# A nanobody against a RovC-like DNA binding domain

A binder at this site has to cover leucine-rich helices while accommodating the charged and polar groups among them, which give up water when buried. The target is a T6SS transcription factor RovC-like DNA binding domain-containing protein from Alphaproteobacteria, and the binder is a 116-residue nanobody.

Target sequence, possibly a single domain of the protein: MSKPELNPEIADDVPWSETITDYDERHLIVYLRLLDAVAAGASDEAMSRTVLGIDPTREAERARNALASHLRRARWMSEKGYRHLLNAGAH

Starting nanobody: QLQLVESGGGLVQAGGSMRLSCAASGSSDYNITGWHRQAPGKQRELVAAIVGSFTRLDDSVKGRFTISRDNTKNTVYLQMNSLKVEDTAVYYCARLDIRNLGKAYWGQGTQVTVSS

Predicted complex (target, then binder):
């Protein structure tokens, strides 16, 4: 079991699974920050810079790709993944 | 160190309302709380969750239940409205510390009985 990190290193692409991955467990805070930013109407540039720590003016393609994959995973977390967290950690 | 105290259960007539509370000693801005229920002979099922700033409700209780948090009291609430006989169960809250997802804390459970 992995512990979440406050400032985890950001992969270029989120490992995808229909279950919670080790990457997910370490990056839960990133997903939560992204979901909050989306709800607040933040731009892609702002989310990449402030949540992912990727400068879109210097690493435009990496910023775009990393943000897209992390947003997709964060959405999955909010729709389905939370159930795995609560069921897997609660027995 | 984290301890959970559930309260609010009891007997209520169908169509009625009830609020369950899950108070915790200690706090974390990133805690994860789920309300589960278990009817006799059934598996425990998750009916509501609050994870960071988002909430989710199982389809069977959407529109009738809401989950909320009062951080000043370190308490999570489950407001249950329009109760049905099939909502009868023992309700448990569970909390996961976002910094240690492998260590879950459970309340003792509180009985909710909905009579017709």
């Amino acid at each position: 079991m992995s512990k979440p990190e406050l400032n985890p290193e950001i992969a270029d692409d989120v490992p995808w699974s229909e279950t919670i991955t080790d990457y997910d467990e370490r990056h839960l805070i990133v997903y939560l920050r992204l979901l909050d930013a989306v709800a607040a109407g933040a731009s892609d540039e702002a989310m990449s810079r402030t949540v992912l720590g990727i400068d879109p003016t210097r690493e435009a393609e990496r910023a775009r790709n990393a943000l897209a994959s992390h947003l997709r995973r964060a959405r999955w977390m909010s729709e389905k993944g939370y159930r795995h967290l609560l069921n897997a950690g609660a027995h | 160190q984290l301890q959970l105290v559930e309260s609010g259960g009891g007997l209520v007539q169908a169509g009625g309302s009830m609020r369950l509370s899950c108070a915790a000693s200690g706090s974390s801005d990133y805690n994860i709380t789920g309300w589960h229920r278990q009817a006799p002979g059934k598996q425990r099922e998750l009916v509501a969750a609050i994870v960071g700033s988002f909430t989710r409700l199982d389809d069977s209780v959407k529109g009738r239940f809401t989950i909320s948090r009062d951080n000043t009291k370190n308490t999570v609430y489950l407001q249950m409205n329009s109760l049905k006989v099939e909502d009868t169960a023992v309700y448990y809250c569970a909390r996961l510390d976002i910094r240690n997802l492998g260590k879950a804390y459970w309340g003792q459970g509180t009985q909710v009985t909905v009579s017709s």

All structures and outcomes here are computed, and none has been confirmed by experiment. Numbering runs sequentially along each chain and follows no antibody scheme.

In the starting complex, the binder's CDR2 hydrogen bonds to target Asp36 and Ser78 and forms a salt bridge with target Arg83. CDR1, CDR3 and the framework all meet target Leu86, and CDR3 also reaches target Pro4, Glu25 and Leu28. Each candidate is made from the running best, initially the starting nanobody, and compared with it.

## The CDR loops around the helices

T33L changes CDR1 Thr33, which only grazes target Leu86. According to the prediction, this variant binds worse than the running best, and it is dropped. The leucine makes no more of Leu86 than threonine does, while binder Ile98 gains contact with target Leu32. These contacts do not explain the decline.

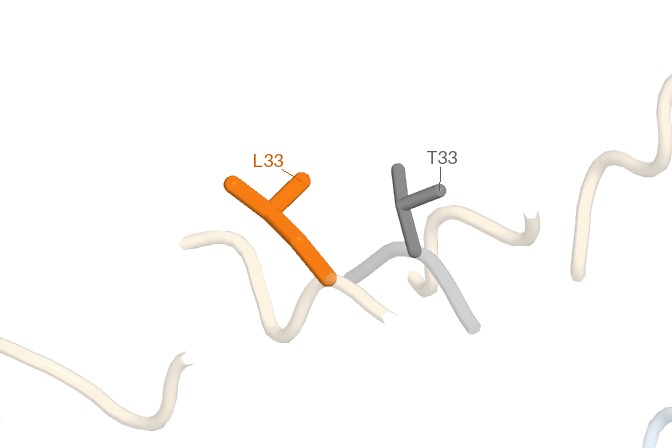
T33L, with the old side chain gray and the new one orange; target residues, blue in close-ups, are too distant to be drawn here. Throughout, dashed lines are the polar contacts of just the one model drawn; some don't hold up in repeat predictions, and the text doesn't count them.

S53H and F54R come together in CDR2, where Ser53 hydrogen bonds to target Asp36 and Phe54 rests against target Leu35 and Ser78. The expected effect is weaker binding, so neither is kept. The histidine retains the bond and leans on Asp36, and the arginine keeps Leu35 but loses Ser78. Binder Arg56 and Ile98 pick up target Glu79 and Leu32, respectively. Putting a charge beside a leucine may be the cost, but the two mutations cannot be judged separately.

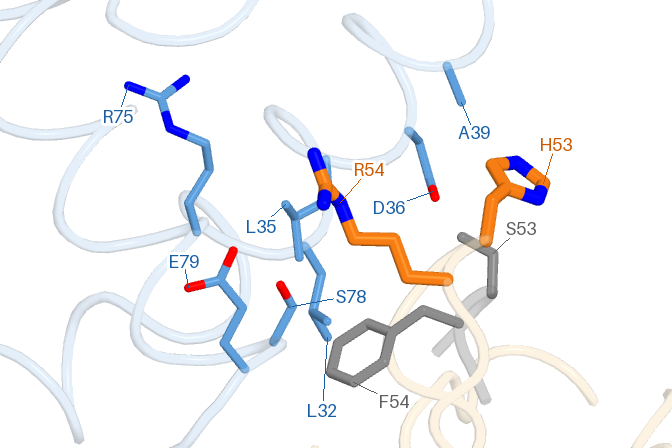
S53H and F54R with target Leu32, Leu35, Asp36, Ser78 and Glu79.

R99F replaces CDR3 Arg99, which just brushes target Lys3. Predicted binding is on par with that of the running best, so arginine stays. The ring lies against target Pro4 and Leu6, suggesting that extra nonpolar contact from this position is worth little.

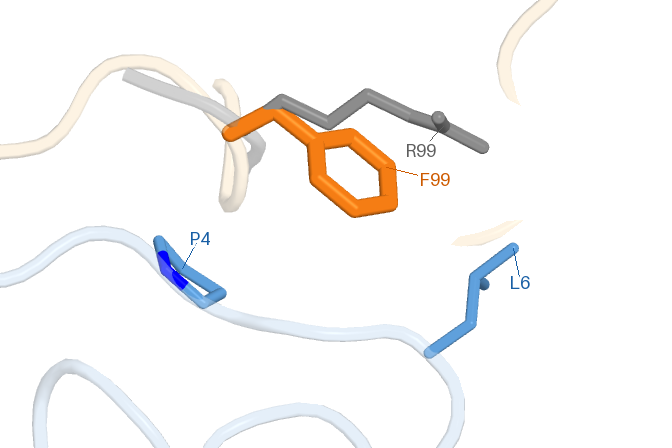
R99F beside target Pro4 and Leu6.

A49W and L101H alter binder Ala49, which sits against target Tyr82, and binder Leu101, which meets target Glu25 and Leu28. In the prediction, this variant binds about as well as the running best, and it is not adopted. The tryptophan contacts target Arg83 and Leu86, and the histidine turns to target Met1. Binder Ile32 gains target Leu32 and Tyr82, but binder Leu46 and Arg56 lose that tyrosine, and Arg56 also loses its bond to the target backbone. Gains and losses may cancel.

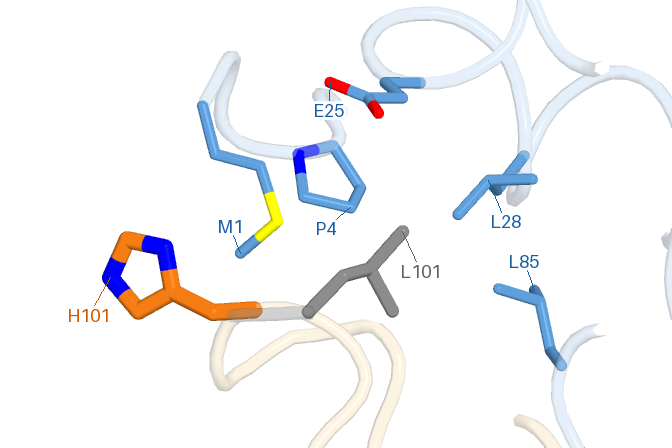
L101H with target Met1, Pro4, Glu25, Leu28 and Leu85.

## CDR2 at target Ser78 and Tyr82

R56L replaces binder Arg56, which hydrogen bonds to the backbone and side chain of target Ser78 and lies along both that serine and target Tyr82. The computed effect is far weaker binding, and the mutation is discarded. The nanobody can no longer be placed reliably on the target. A leucine side chain cannot donate hydrogen bonds, so an anchor to Ser78 is probably lost.

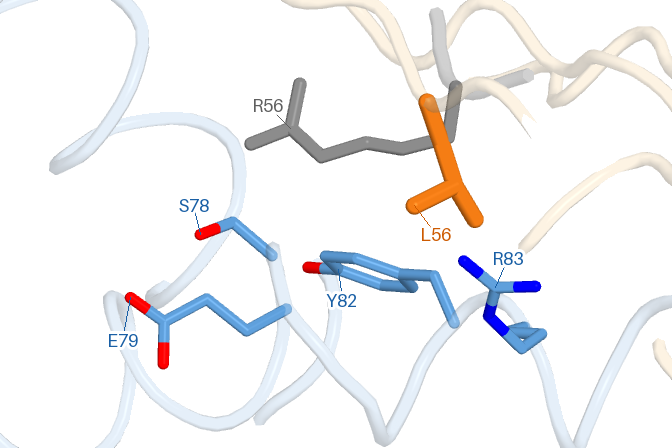
R56L with target Ser78, Glu79, Tyr82 and Arg83.

R56Q puts a neutral amide in place of the same arginine at target Ser78 and Tyr82. Modelled binding is far worse than that of the running best, so arginine remains. Again no trustworthy binding arrangement emerges. Polarity alone appears insufficient, perhaps because the donor group has to be positioned precisely.

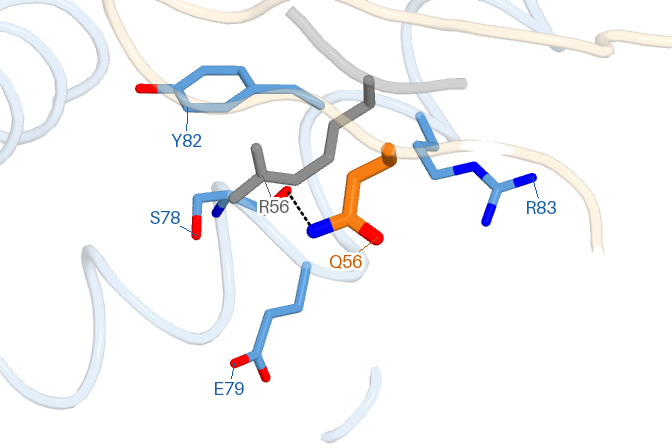
R56Q with target Ser78, Glu79, Tyr82 and Arg83.

V51M lengthens binder Val51, which has only glancing contact with target Leu32 and Tyr82. According to the prediction, this variant binds better, and it becomes the running best. The methionine settles against target Ser78 and Tyr82. Its flexible, unbranched chain plausibly fills space that valine cannot reach.

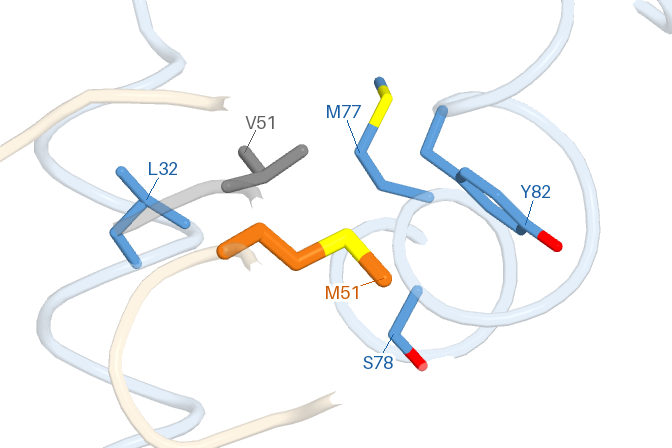
V51M with target Leu32, Met77, Ser78 and Tyr82.

## CDR3 between the target's two ends

L96Q changes binder Leu96, which now rests on target Leu85. Binding is expected to get much weaker, and leucine is retained. The glutamine hydrogen bonds to the Leu85 backbone, binder Ile32 gains contact with Leu85, and binder Ile98 loses target Ile29. The new bond probably cannot repay the lost nonpolar packing and the cost of stripping water from an amide.

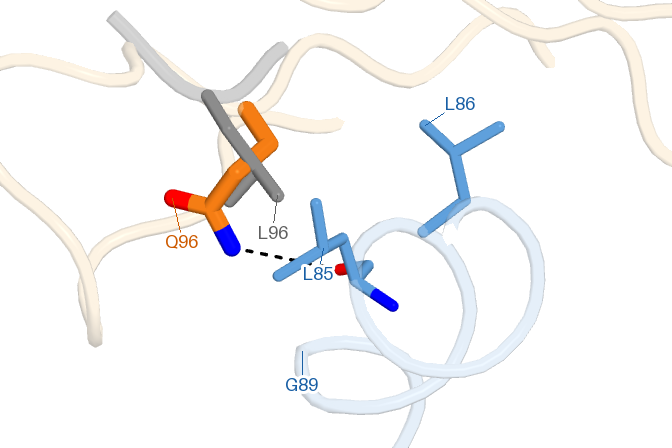
L96Q with target Leu85, Leu86 and Gly89.

R99M replaces binder Arg99, which has no lasting target contact in the running best. Computed binding stays about level, and the mutation is left out. The methionine stretches along target Pro4, Glu5 and Leu6. As with phenylalanine, the contact seems to add little, possibly because this terminal loop is mobile.

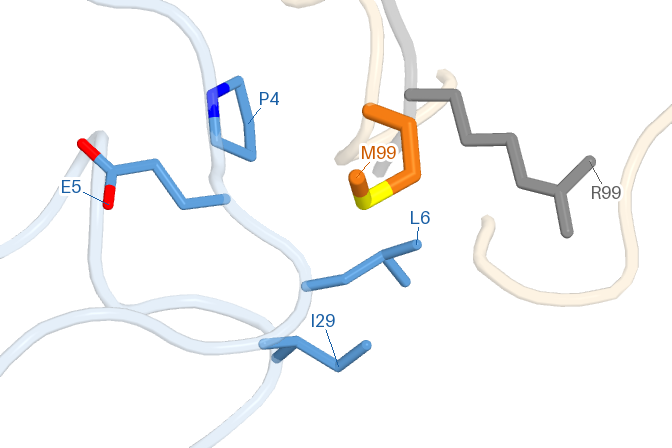
R99M with target Pro4, Glu5, Leu6 and Ile29.

A104L enlarges binder Ala104, which skims target Gly89 and Ala90. The variant is predicted to bind better and becomes the running best, carrying V51M with it. The leucine presses against target Leu86. Elsewhere, binder Tyr30, Phe54 and Leu96 gain target Arg33, Ser78 and Leu28, respectively, while binder Arg56 loses its packing against Ser78. Fuller burial of Leu86 is a likely reason, though these wider shifts may contribute.

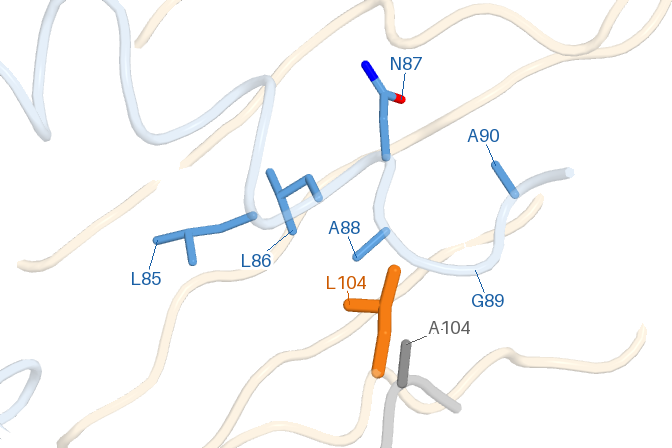
A104L with the target stretch from Leu85 to Ala90.

R99K keeps the positive charge of binder Arg99, now in faint contact with target Pro4. The modelled effect is neither stronger nor weaker binding, so the running best stands. The lysine finds no steady partner, and binder Tyr30 and Phe54 let go of target Arg33 and Ser78, which suggests that those contacts are dispensable.

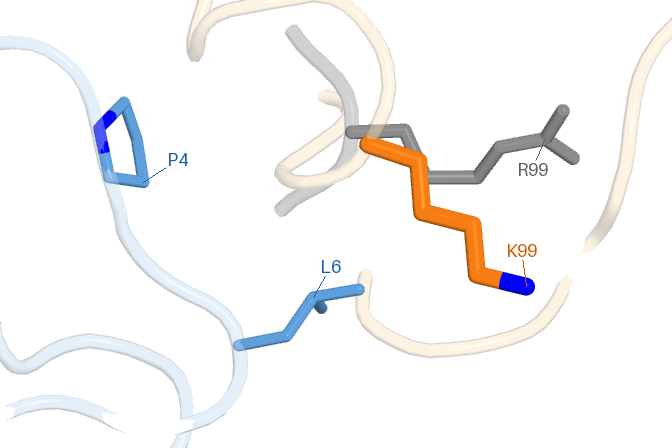
R99K near target Pro4 and Leu6.

L104W puts a large aromatic side chain where binder Leu104 meets target Leu86. Predicted binding is worse than that of the running best, and leucine stays. The tryptophan covers target Leu85, Leu86 and Gly89, and binder Trp106 gains a hydrogen bond to the Gly89 backbone. However, framework His36 loses both its packing against target Leu86 and its bond to that residue's backbone. The bulky ring may win its contacts at a neighbour's expense.

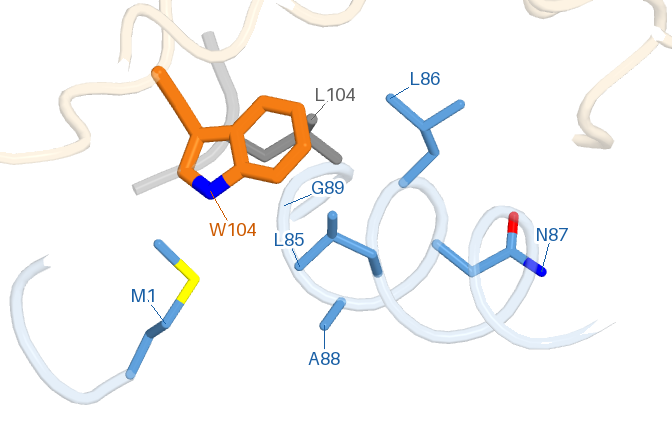
L104W with target Met1 and Leu85 through Gly89.

T33L and L104I are combined, changing binder Thr33, at the fringe of target Leu86, and binder Leu104, which lies against it. According to the prediction, this variant binds far worse, and both mutations are dropped. Binder Leu33 remains marginal, while the isoleucine contacts target Leu86 and Gly89. Binder Tyr30 loses target Leu32, and binder Leu96 loses target Leu28. Branching near the backbone may fit poorly at position 104, but T33L is unfavorable by itself in the starting design, so the share due to L104I is unknown.

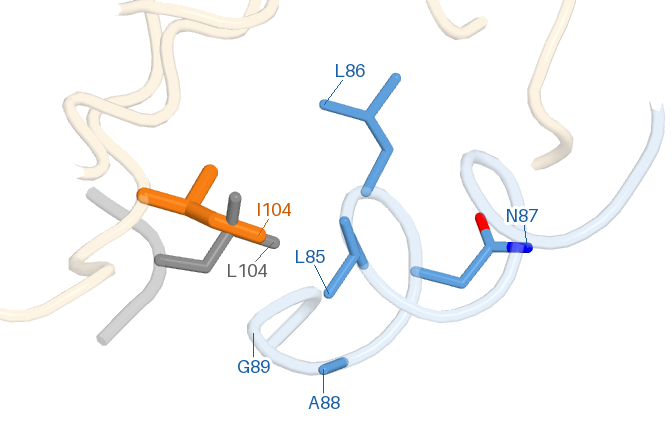
L104I with target Leu85 through Gly89.

## CDR1 at target Leu32

Y30F removes the hydroxyl from binder Tyr30, which lies against target Leu32 and Arg33. The expected effect is weaker binding, so tyrosine is kept. The ring now contacts target Ile29, binder Arg99 gains target Leu6, and binder Leu96 loses target Leu28. The hydroxyl may help orient the ring, although no hydrogen bond to the target accounts for this.

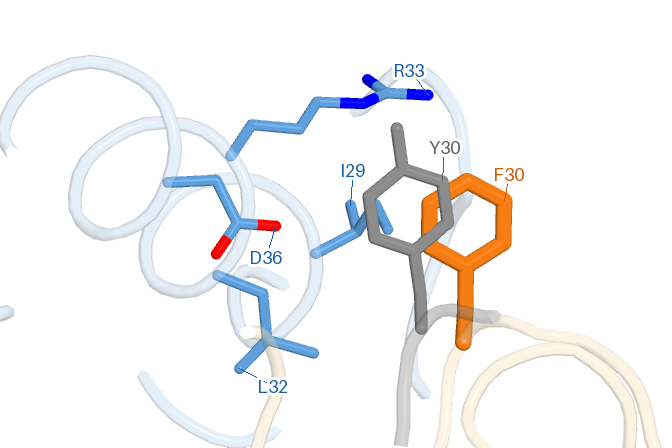
Y30F with target Ile29, Leu32, Arg33 and Asp36.

I32L moves the branch point of binder Ile32, which spans target Leu28, Leu32 and Leu86. Computed binding is worse than that of the running best, and the mutation is set aside. The new side chain keeps Leu86 but trades the other leucines for target Tyr82 and Leu85. Binder His36 loses its hydrogen bond to target Asn87, and binder Leu96 loses target Leu28. Isoleucine's shape seems better suited to bridging the helices.

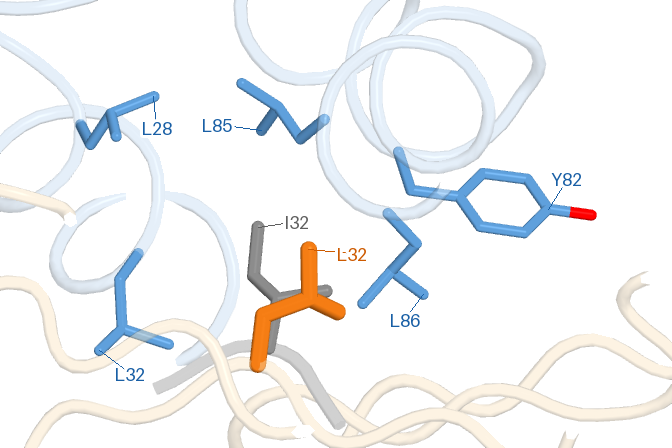
I32L with target Leu28, Leu32, Tyr82, Leu85 and Leu86.

N31L replaces binder Asn31, which scarcely reaches target Leu32. The prediction has this variant binding worse, so asparagine remains. The leucine makes no sustained target contact, and binder Leu96 again loses target Leu28. An indirect effect on loop shape is possible, but the contacts leave the cause unclear.

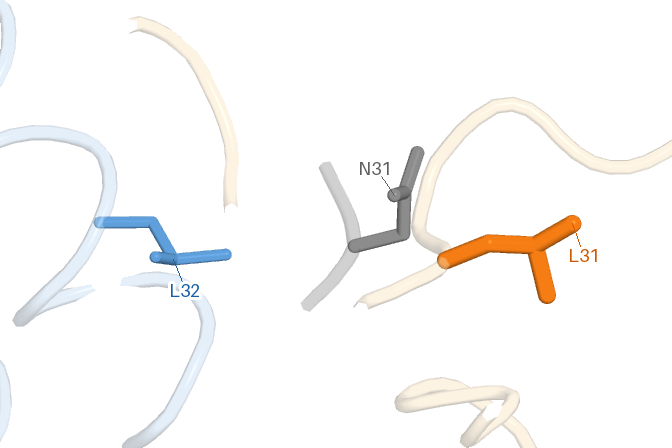
N31L near target Leu32.

## The flanks at target Pro4 and Ser78

R99L makes binder Arg99 nonpolar where it grazes target Pro4. The predicted effect is essentially unchanged binding, and the mutation is not carried forward. The leucine only brushes target Pro4 and Leu6, and binder Phe54 loses target Ser78. Position 99 seems too peripheral for its chemistry to matter much.

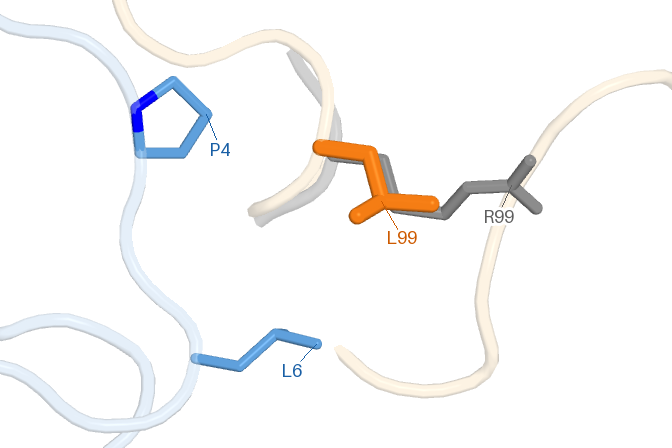
R99L near target Pro4 and Leu6.

I98L and G102L change binder Ile98, which rests on target Ile29, and binder Gly102, which has no persistent target contact. Modelled binding is better, and this candidate becomes the running best. Binder Leu98 contacts target Pro4, Leu28, Ile29 and Leu32. Binder Leu102 meets target Pro4, Glu25 and Leu28, and its backbone hydrogen bonds to that of target Ser2. Binder Tyr30 and Leu101 gain target Leu6 and Met1, while binder Leu96 and Trp106 lose target Leu28 and Ala90. The leucines plausibly form a nonpolar cluster with the target's N-terminal loop and adjoining helix, though neither can be credited alone.

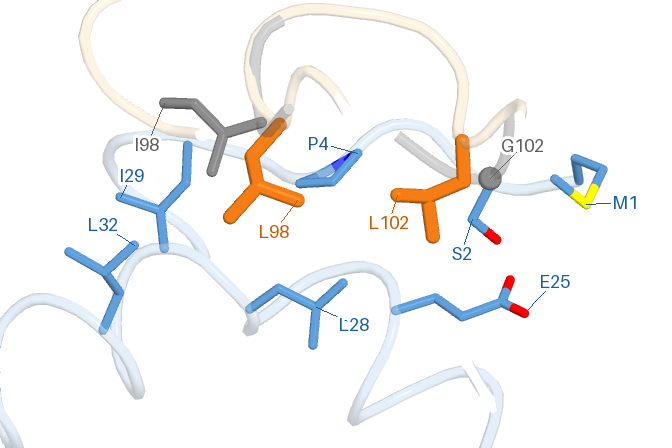
I98L and G102L with target Ser2, Pro4, Glu25, Leu28, Ile29 and Leu32.

R56N shortens binder Arg56, which at this point bonds to the backbone of target Ser78 and lies against target Tyr82. According to the prediction, the variant binds about as well as the running best, which stays in place. The asparagine preserves both interactions and adds a hydrogen bond to Tyr82. Binder Arg69 gains a salt bridge with target Asp36, and binder Leu101 loses target Met1. A well-placed donor may therefore matter more than charge here. The contrast with glutamine could reflect side-chain length or the mutations adopted in between.

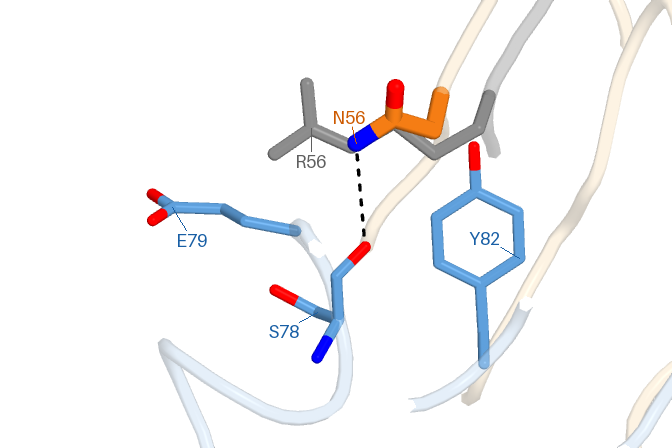
R56N with target Ser78, Glu79 and Tyr82.

## The interface as a whole

The best design overall carries V51M, I98L, G102L and A104L. It is predicted to bind far better than the starting nanobody, and its interface is modelled with confidence.

Final sequence: QLQLVESGGGLVQAGGSMRLSCAASGSSDYNITGWHRQAPGKQRELVAAIMGSFTRLDDSVKGRFTISRDNTKNTVYLQMNSLKVEDTAVYYCARLDLRNLLKLYWGQGTQVTVSS

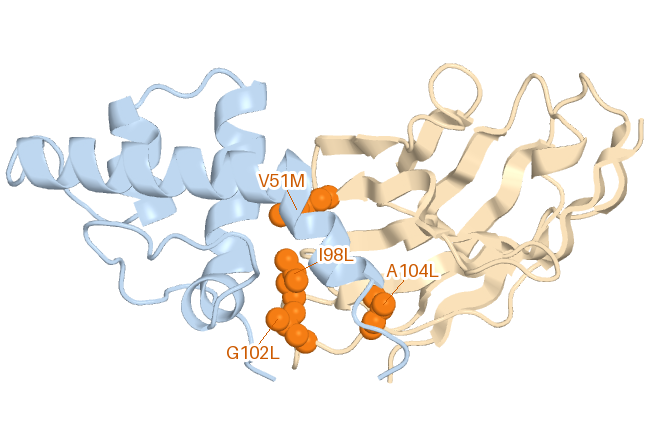
The whole final complex, with the target pale blue, the binder pale orange and the side chains that differ from the start as orange spheres.

The predictions favor a binder that covers the target's leucines with medium-sized nonpolar side chains. Binder Leu96 sits on target Leu85, binder Ile32, Leu46 and Leu104 surround target Leu86, and binder Met51 ends up against target Leu32. Binder Leu98 and Leu102 together extend this surface to target Pro4 and Leu28. Shape matters too, with isoleucine preferred to leucine at binder position 32, and leucine to alanine or tryptophan at 104.

Around this core, the favored design keeps polar links from binder His36 to target Leu86 and Asn87, from binder Ser53 to target Asp36, and from binder Asp58 to target Arg83. Binder position 56 appears to need a donor that reaches the backbone of target Ser78, supplied by arginine or, in the final background, asparagine.

The predictions argue against glutamine at binder position 96, leucine or glutamine at 56 in the starting background, and the paired S53H and F54R. They also discourage adding hydrophobicity indiscriminately: binder Tyr30, Asn31 and Thr33 fare better than the less polar replacements tried, and extra contact from position 99 brings no clear gain.